# A nanobody against a polymerase beta nucleotidyltransferase domain

The starting design is a 120-residue nanobody that rests all three CDR loops, and some framework, against its target, a polymerase beta nucleotidyltransferase domain-containing protein.

Starting design: DVQLVESGGGLVQAGGSLRLSCAASGFTFFLSYMYWGRQAPGKGREWVSFISARSSPTAYASSVKGRFTISRDNAKNTLYLQMNNLKPEDTALYYCAKQPIAPSDDGVSWGQGTQVTVSS

Target: MQKKVRKLLKYILPYQPDRLYLFGSWARGEEDELSDLDLVIIKQTDTPFFERLREVAHLLPEDMGAVDLLVYTPKEFATMERNGNAFAEMILQEGRLIYENKTEN

Numbering is sequential along each chain, with no antibody scheme, and residues belong to the binder unless assigned to the target. All structures and mutation effects here come from computer prediction, not measurement.

In CDR1, Y33 hydrogen-bonds to target D68 and leans on target F87, while Y35 meets target A86. Framework W47 and CDR2's F50 and A59 gather around target M90, on a helix, and framework K65 pairs with target E94. Elsewhere in CDR2, R54 forms a salt bridge with target D36. CDR3 reaches from target N85 to the aromatic target residues F49, F50 and Y72.

## The three loops and their footholds

As for A102D in CDR3, the binder ends up with better predicted binding. The aspartate lies against target F49 and F50, just as the alanine does, and Y33 picks up contact with target F23. A carboxylate is no obvious partner for phenyl rings, so the local contacts do not explain the gain. This design becomes the baseline, the best so far, on which further mutations are made.

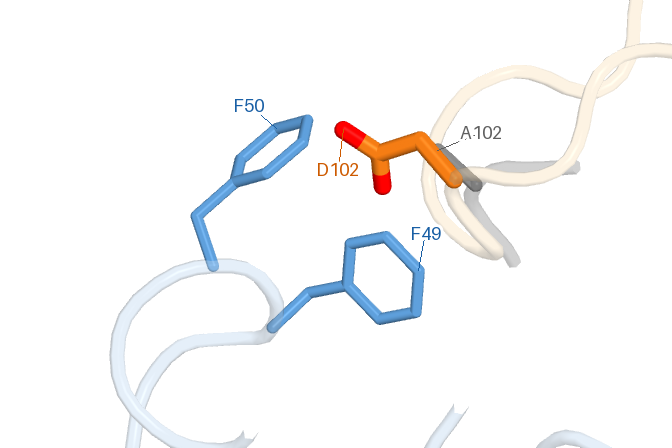
A102D beside target F49 and F50, with the old side chain gray, the new one orange and target residues blue. Each close-up shows one of several predicted models, with close polar atoms joined by dashes; the text goes by what most predictions agree on, which may be fewer bonds.

Introducing P57S in CDR2 is predicted to lower binding sharply. The proline only grazes target R28, yet the serine design cannot be placed reliably on the target. Proline restricts the backbone, so its job may be to shape the loop. The baseline keeps P57.

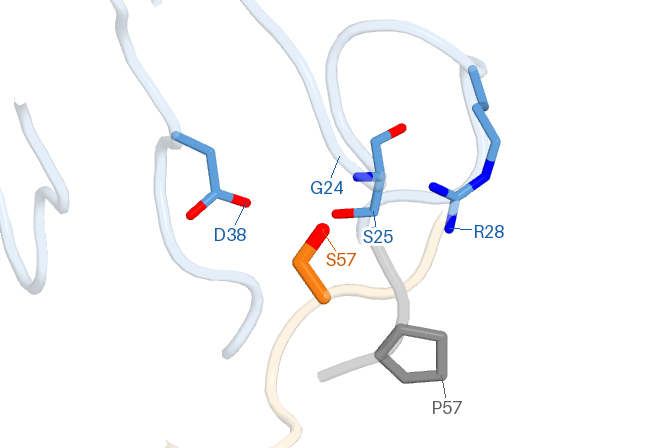
P57S, overlaid on the baseline pose, near target G24, S25, R28 and D38.

If Y35F is applied to CDR1, expected binding goes far down. The tyrosine rests against target A86, and removing just its hydroxyl leaves no dependable pose. That hydroxyl has no evident partner on the target, so the contacts leave the loss unexplained. Y35 stays.

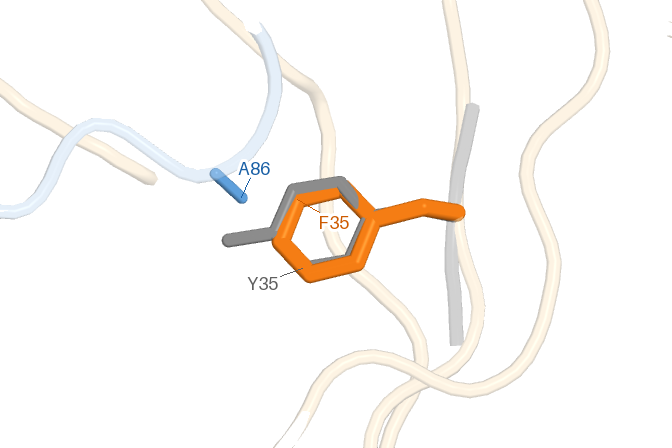
Y35F beside target A86.

As for I101R in CDR3, modelled binding ends up much worse. The isoleucine touches target L70 and makes a backbone hydrogen bond to target Y72; with arginine, the placement is uncertain. A long, charged side chain probably suits this nonpolar patch poorly, and it is dropped.

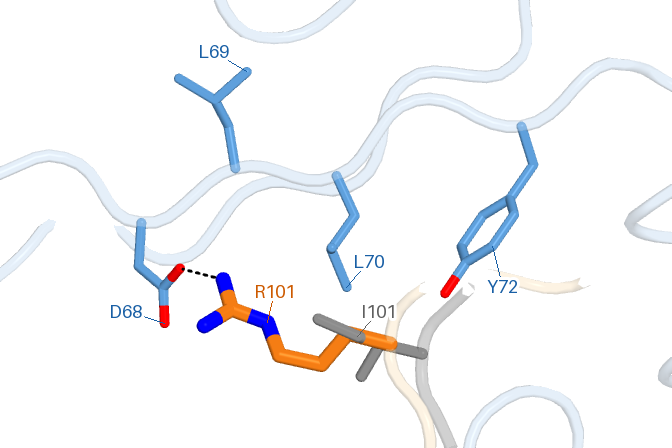
I101R near target D68, L70 and Y72.

Introducing Y33K with the reversion D102A greatly lowers predicted binding. In the baseline, Y33 contacts target F23 and F87, and D102 contacts target F49 and F50. The new design has no trustworthy pose. Losing a ring among aromatic neighbours may add to the cost of undoing the earlier gain. Neither mutation is kept.

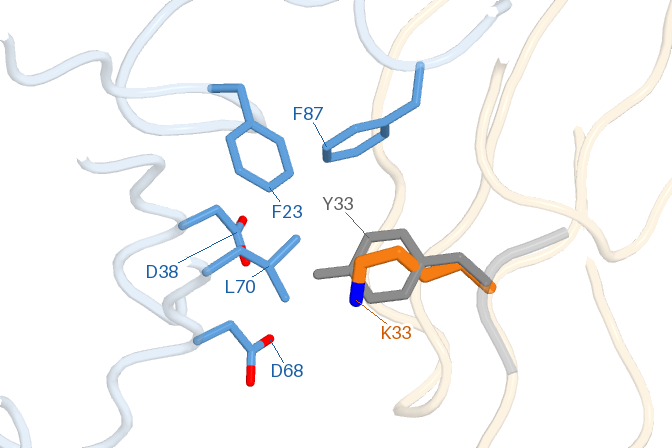
Y33K, overlaid on the baseline pose, near target F23, D68 and F87.

If I101L and S104G are applied to CDR3, computed binding goes down. I101 sits against target L70, S104 has no lasting partner, and after the change the docking is unclear. Glycine could loosen the loop or leucine could fit differently; this pair cannot tell us which. The baseline stands.

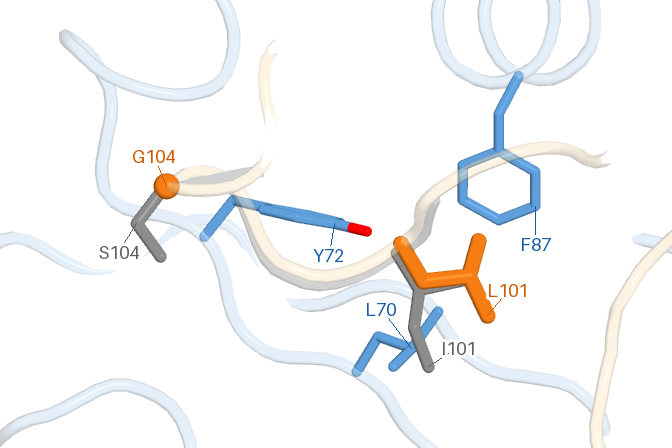
I101L and S104G, with target L70, Y72 and F87.

As for Y33A with P57I, the binder is expected to end up binding far worse, with no well-defined pose. Alanine removes the ring that meets target F23 and F87, while isoleucine replaces the rigid proline near target R28. Either could be responsible, and both are discarded.

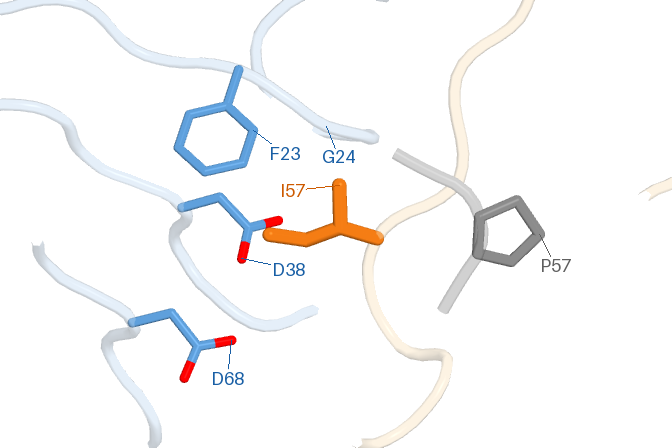
P57I, overlaid on the baseline pose, near target F23, G24, D38 and D68.

Introducing A59Y in CDR2 and P100T in CDR3 cuts modelled binding steeply. The small A59 lies against target M90, while P100 has no consistent contact. No reliable complex emerges, perhaps because tyrosine crowds the helix or because threonine relaxes CDR3. The baseline is unchanged.

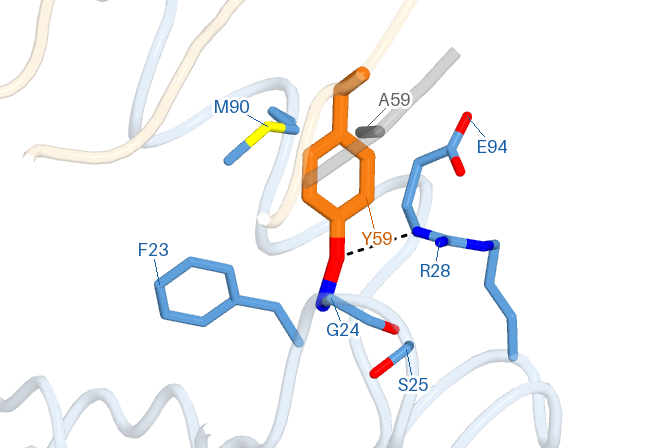
A59Y near target R28, M90 and E94.

## Around the target's aspartate cluster

If S52N in CDR2 and I101L are applied, predicted binding goes up. Where serine has no steady partner, the longer asparagine hydrogen-bonds to target D36, D38 and D68, its amide being a good donor for carboxylates. L101 preserves the contacts with target L70 and Y72, and Y33 now packs against target D68 and hydrogen-bonds to it. The new bonds make N52 the likelier contributor, although it is not tested alone. Both mutations enter the baseline.

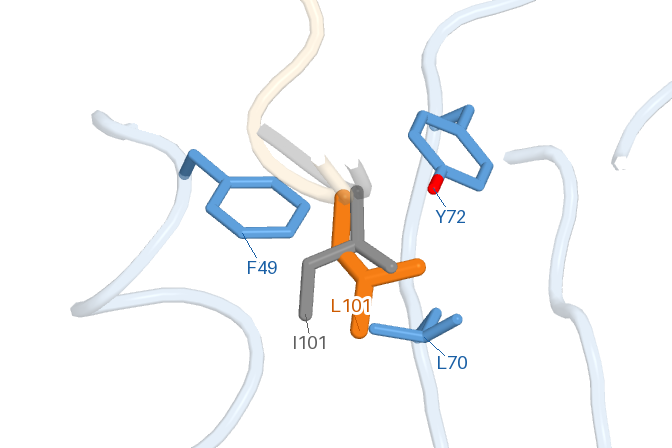
I101L beside target F49, L70 and Y72.

As for Y33H with Y35F, computed binding ends up far weaker. Y33's contacts with target F23, D68 and F87, and Y35's with target A86, give way to an uncertain pose. Y35F is already damaging alone, so this says little about histidine. Neither is carried forward.

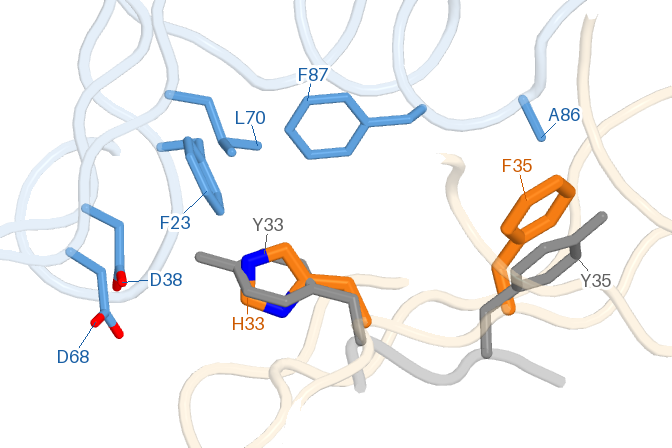
Y33H and Y35F, with target F23, D68, A86 and F87.

Introducing A53L and P57Y is expected to lower binding severely. A53 has no regular contact and P57 only brushes target R28, yet enlarging both leaves the binder without a convincing placement. CDR2 may lack the room, or may simply miss its proline again. Both are set aside.

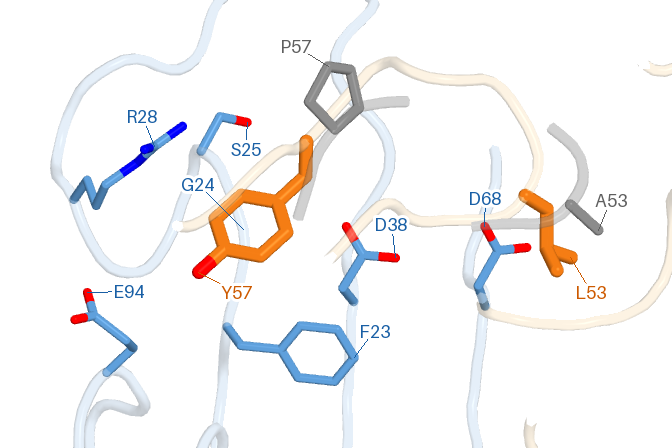
P57Y and A53L near target F23, R28, D38 and D68.

If N52R and A53K are applied, modelled binding goes down. Arginine replaces the asparagine's hydrogen bonds with salt bridges to target D36, D38 and D68, while K53 scarcely reaches target D68. However, R54 loses its own bridges to target D36 and D68, and Y33 stops packing against target D68. The added positive charges seem to compete for acids that are already engaged. The baseline retains N52 and A53.

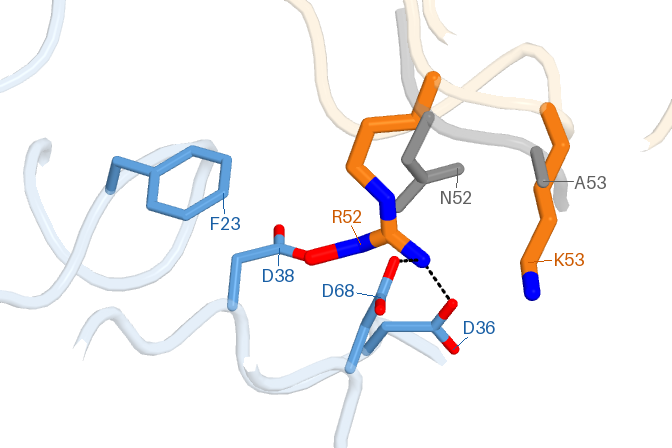
N52R and A53K beside target D36, D38 and D68.

## The aromatic centre and its neighbouring loops

As for Y33F with Q99A in CDR3, the binder ends up with stronger predicted binding. F33 still touches target F23 and D68, but gives up the hydrogen bond and the contact with target F87. A99 loses the glutamine's hold on target N85 and F87, and N52 loses its bond to target D38. In exchange, P100 settles against target N85 and F87, with a backbone hydrogen bond to the former. A smaller residue at 99 may let the loop approach more closely, though the two effects cannot be separated. This is the new baseline.

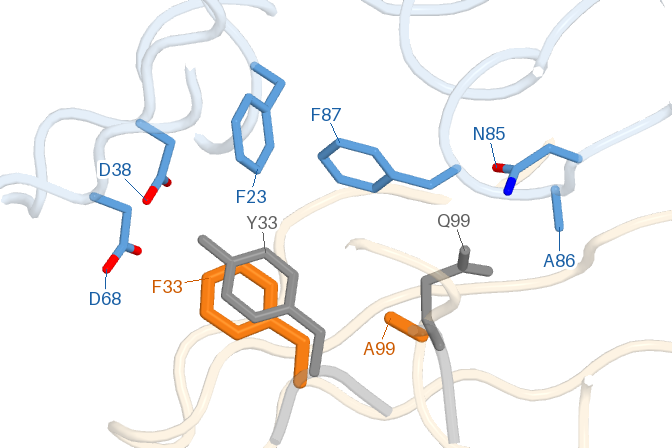
Y33F and Q99A, with target F23, D68, N85 and F87.

Introducing F50H and S56G in CDR2 lowers computed binding drastically and leaves the pose unresolved. The binder's F50 covers target A86, F87 and M90, whereas S56 just skims target D36. A polar histidine probably matches that hydrophobic surface poorly, and glycine may add flexibility. Neither is adopted.

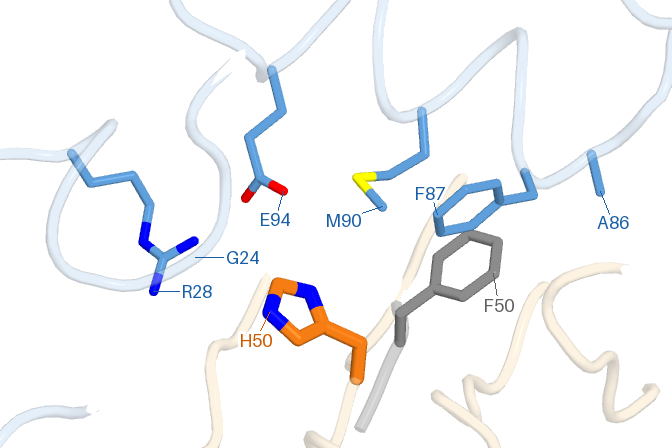
F50H near target A86, F87 and M90.

If S56T is applied, expected binding stays about flat. Threonine, like serine, makes only glancing contact with target D36, so its extra methyl group appears to have little to do. The baseline keeps serine.

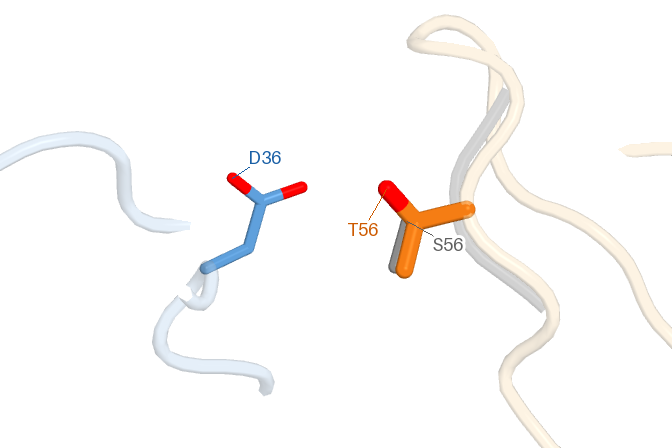
S56T beside target D36.

As for R54L with L101V, modelled binding ends up worse. L54 still touches target D36 but cannot form the arginine's salt bridges to target D36 and D68. V101 keeps the leucine's contacts with target L70, Y72 and F87. Although F33 gains contact with target F87 and N52 bonds to target D38 again, the lost charge pairing plausibly outweighs both. The baseline holds.

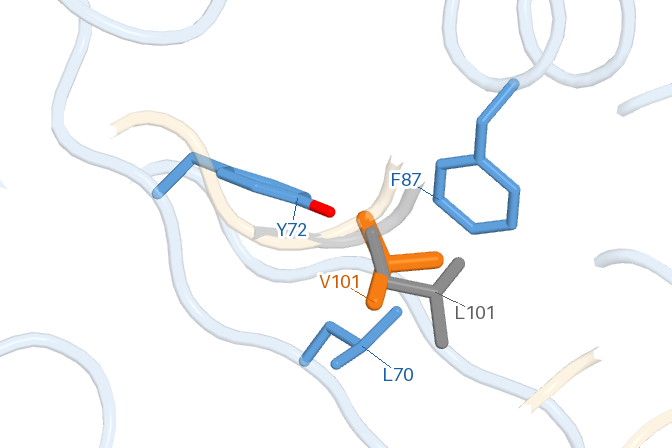
L101V beside target L70, Y72 and F87.

Introducing P57S into this baseline again lowers predicted binding sharply, this time with a pose to inspect. In place of proline's light touch on target R28, S57 hydrogen-bonds to target D38, and S56 bonds to target D36. Meanwhile T58 loses its packing against target F23 and G24 and its backbone-to-backbone bond with target G24. This suggests that proline positions its neighbour, a role the new hydrogen bonds cannot make up for. P57 remains.

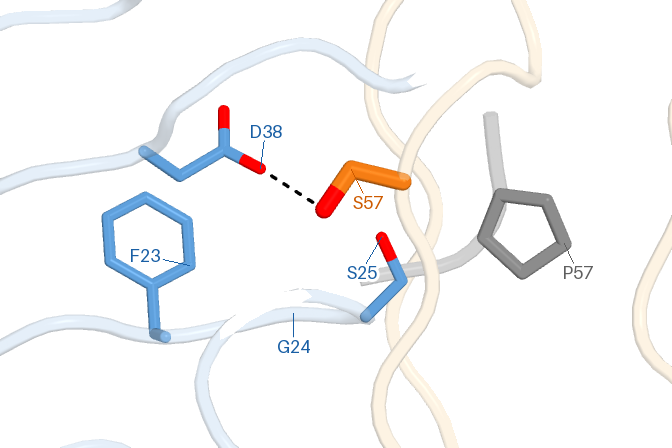
P57S near target F23, G24, S25 and D38.

If P100S and D105N are applied to CDR3, computed binding goes down a long way. Serine keeps none of the proline's contacts with target N85 and F87, while position 105 has no stable partner before or after. The binder shifts, and L101 comes away from target L70. Losing the proline is the more likely cause, but it is not isolated. Both mutations are left out.

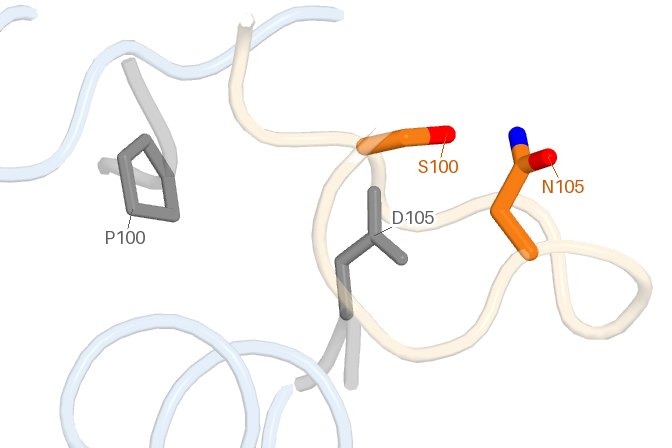
P100S and D105N, with the baseline binder overlaid on the new pose and no target residue near enough to draw.

## The whole interface

The best design overall carries Y33F, S52N, Q99A, I101L and A102D. It is predicted to bind far better than the starting design, with moderate confidence in its modelled interface.

Final design: DVQLVESGGGLVQAGGSLRLSCAASGFTFFLSFMYWGRQAPGKGREWVSFINARSSPTAYASSVKGRFTISRDNAKNTLYLQMNNLKPEDTALYYCAKAPLDPSDDGVSWGQGTQVTVSS

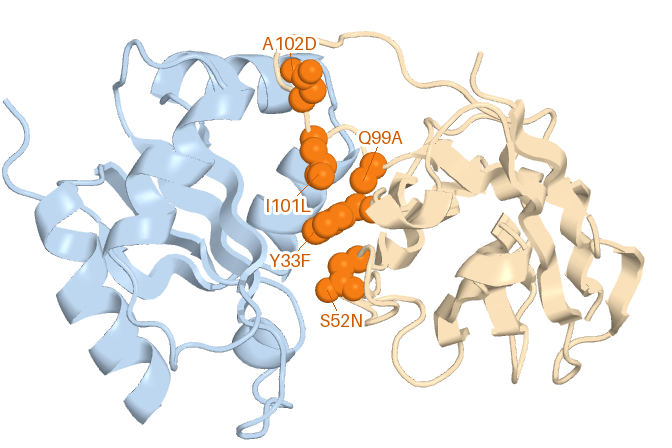
The final complex, with the target pale blue, the binder pale orange and side chains that differ from the start as orange spheres.

Against the target's hydrophobic surfaces, the predictions favor aromatic side chains: F33 by target F23, Y35 with its hydroxyl by target A86, and W47 and F50 around target M90, alongside a small A59. In CDR3 they favor an aliphatic residue at 101 against target L70, with D102 and P103 by target F49. A small residue at 99, tested only with F33, accompanies P100's contact with target N85 and F87.

At the target's aspartates, they favor a neutral hydrogen-bond donor at 52 and arginine at 54, while K65 pairs with target E94. They argue against crowding more positive charge into CDR2, placing arginine at 101, and designs that swap the rings at 33 or 50 for small or more polar side chains. They also favor keeping P57 and P100. P57 hardly contacts the target, yet every design that replaces it is predicted to bind far worse.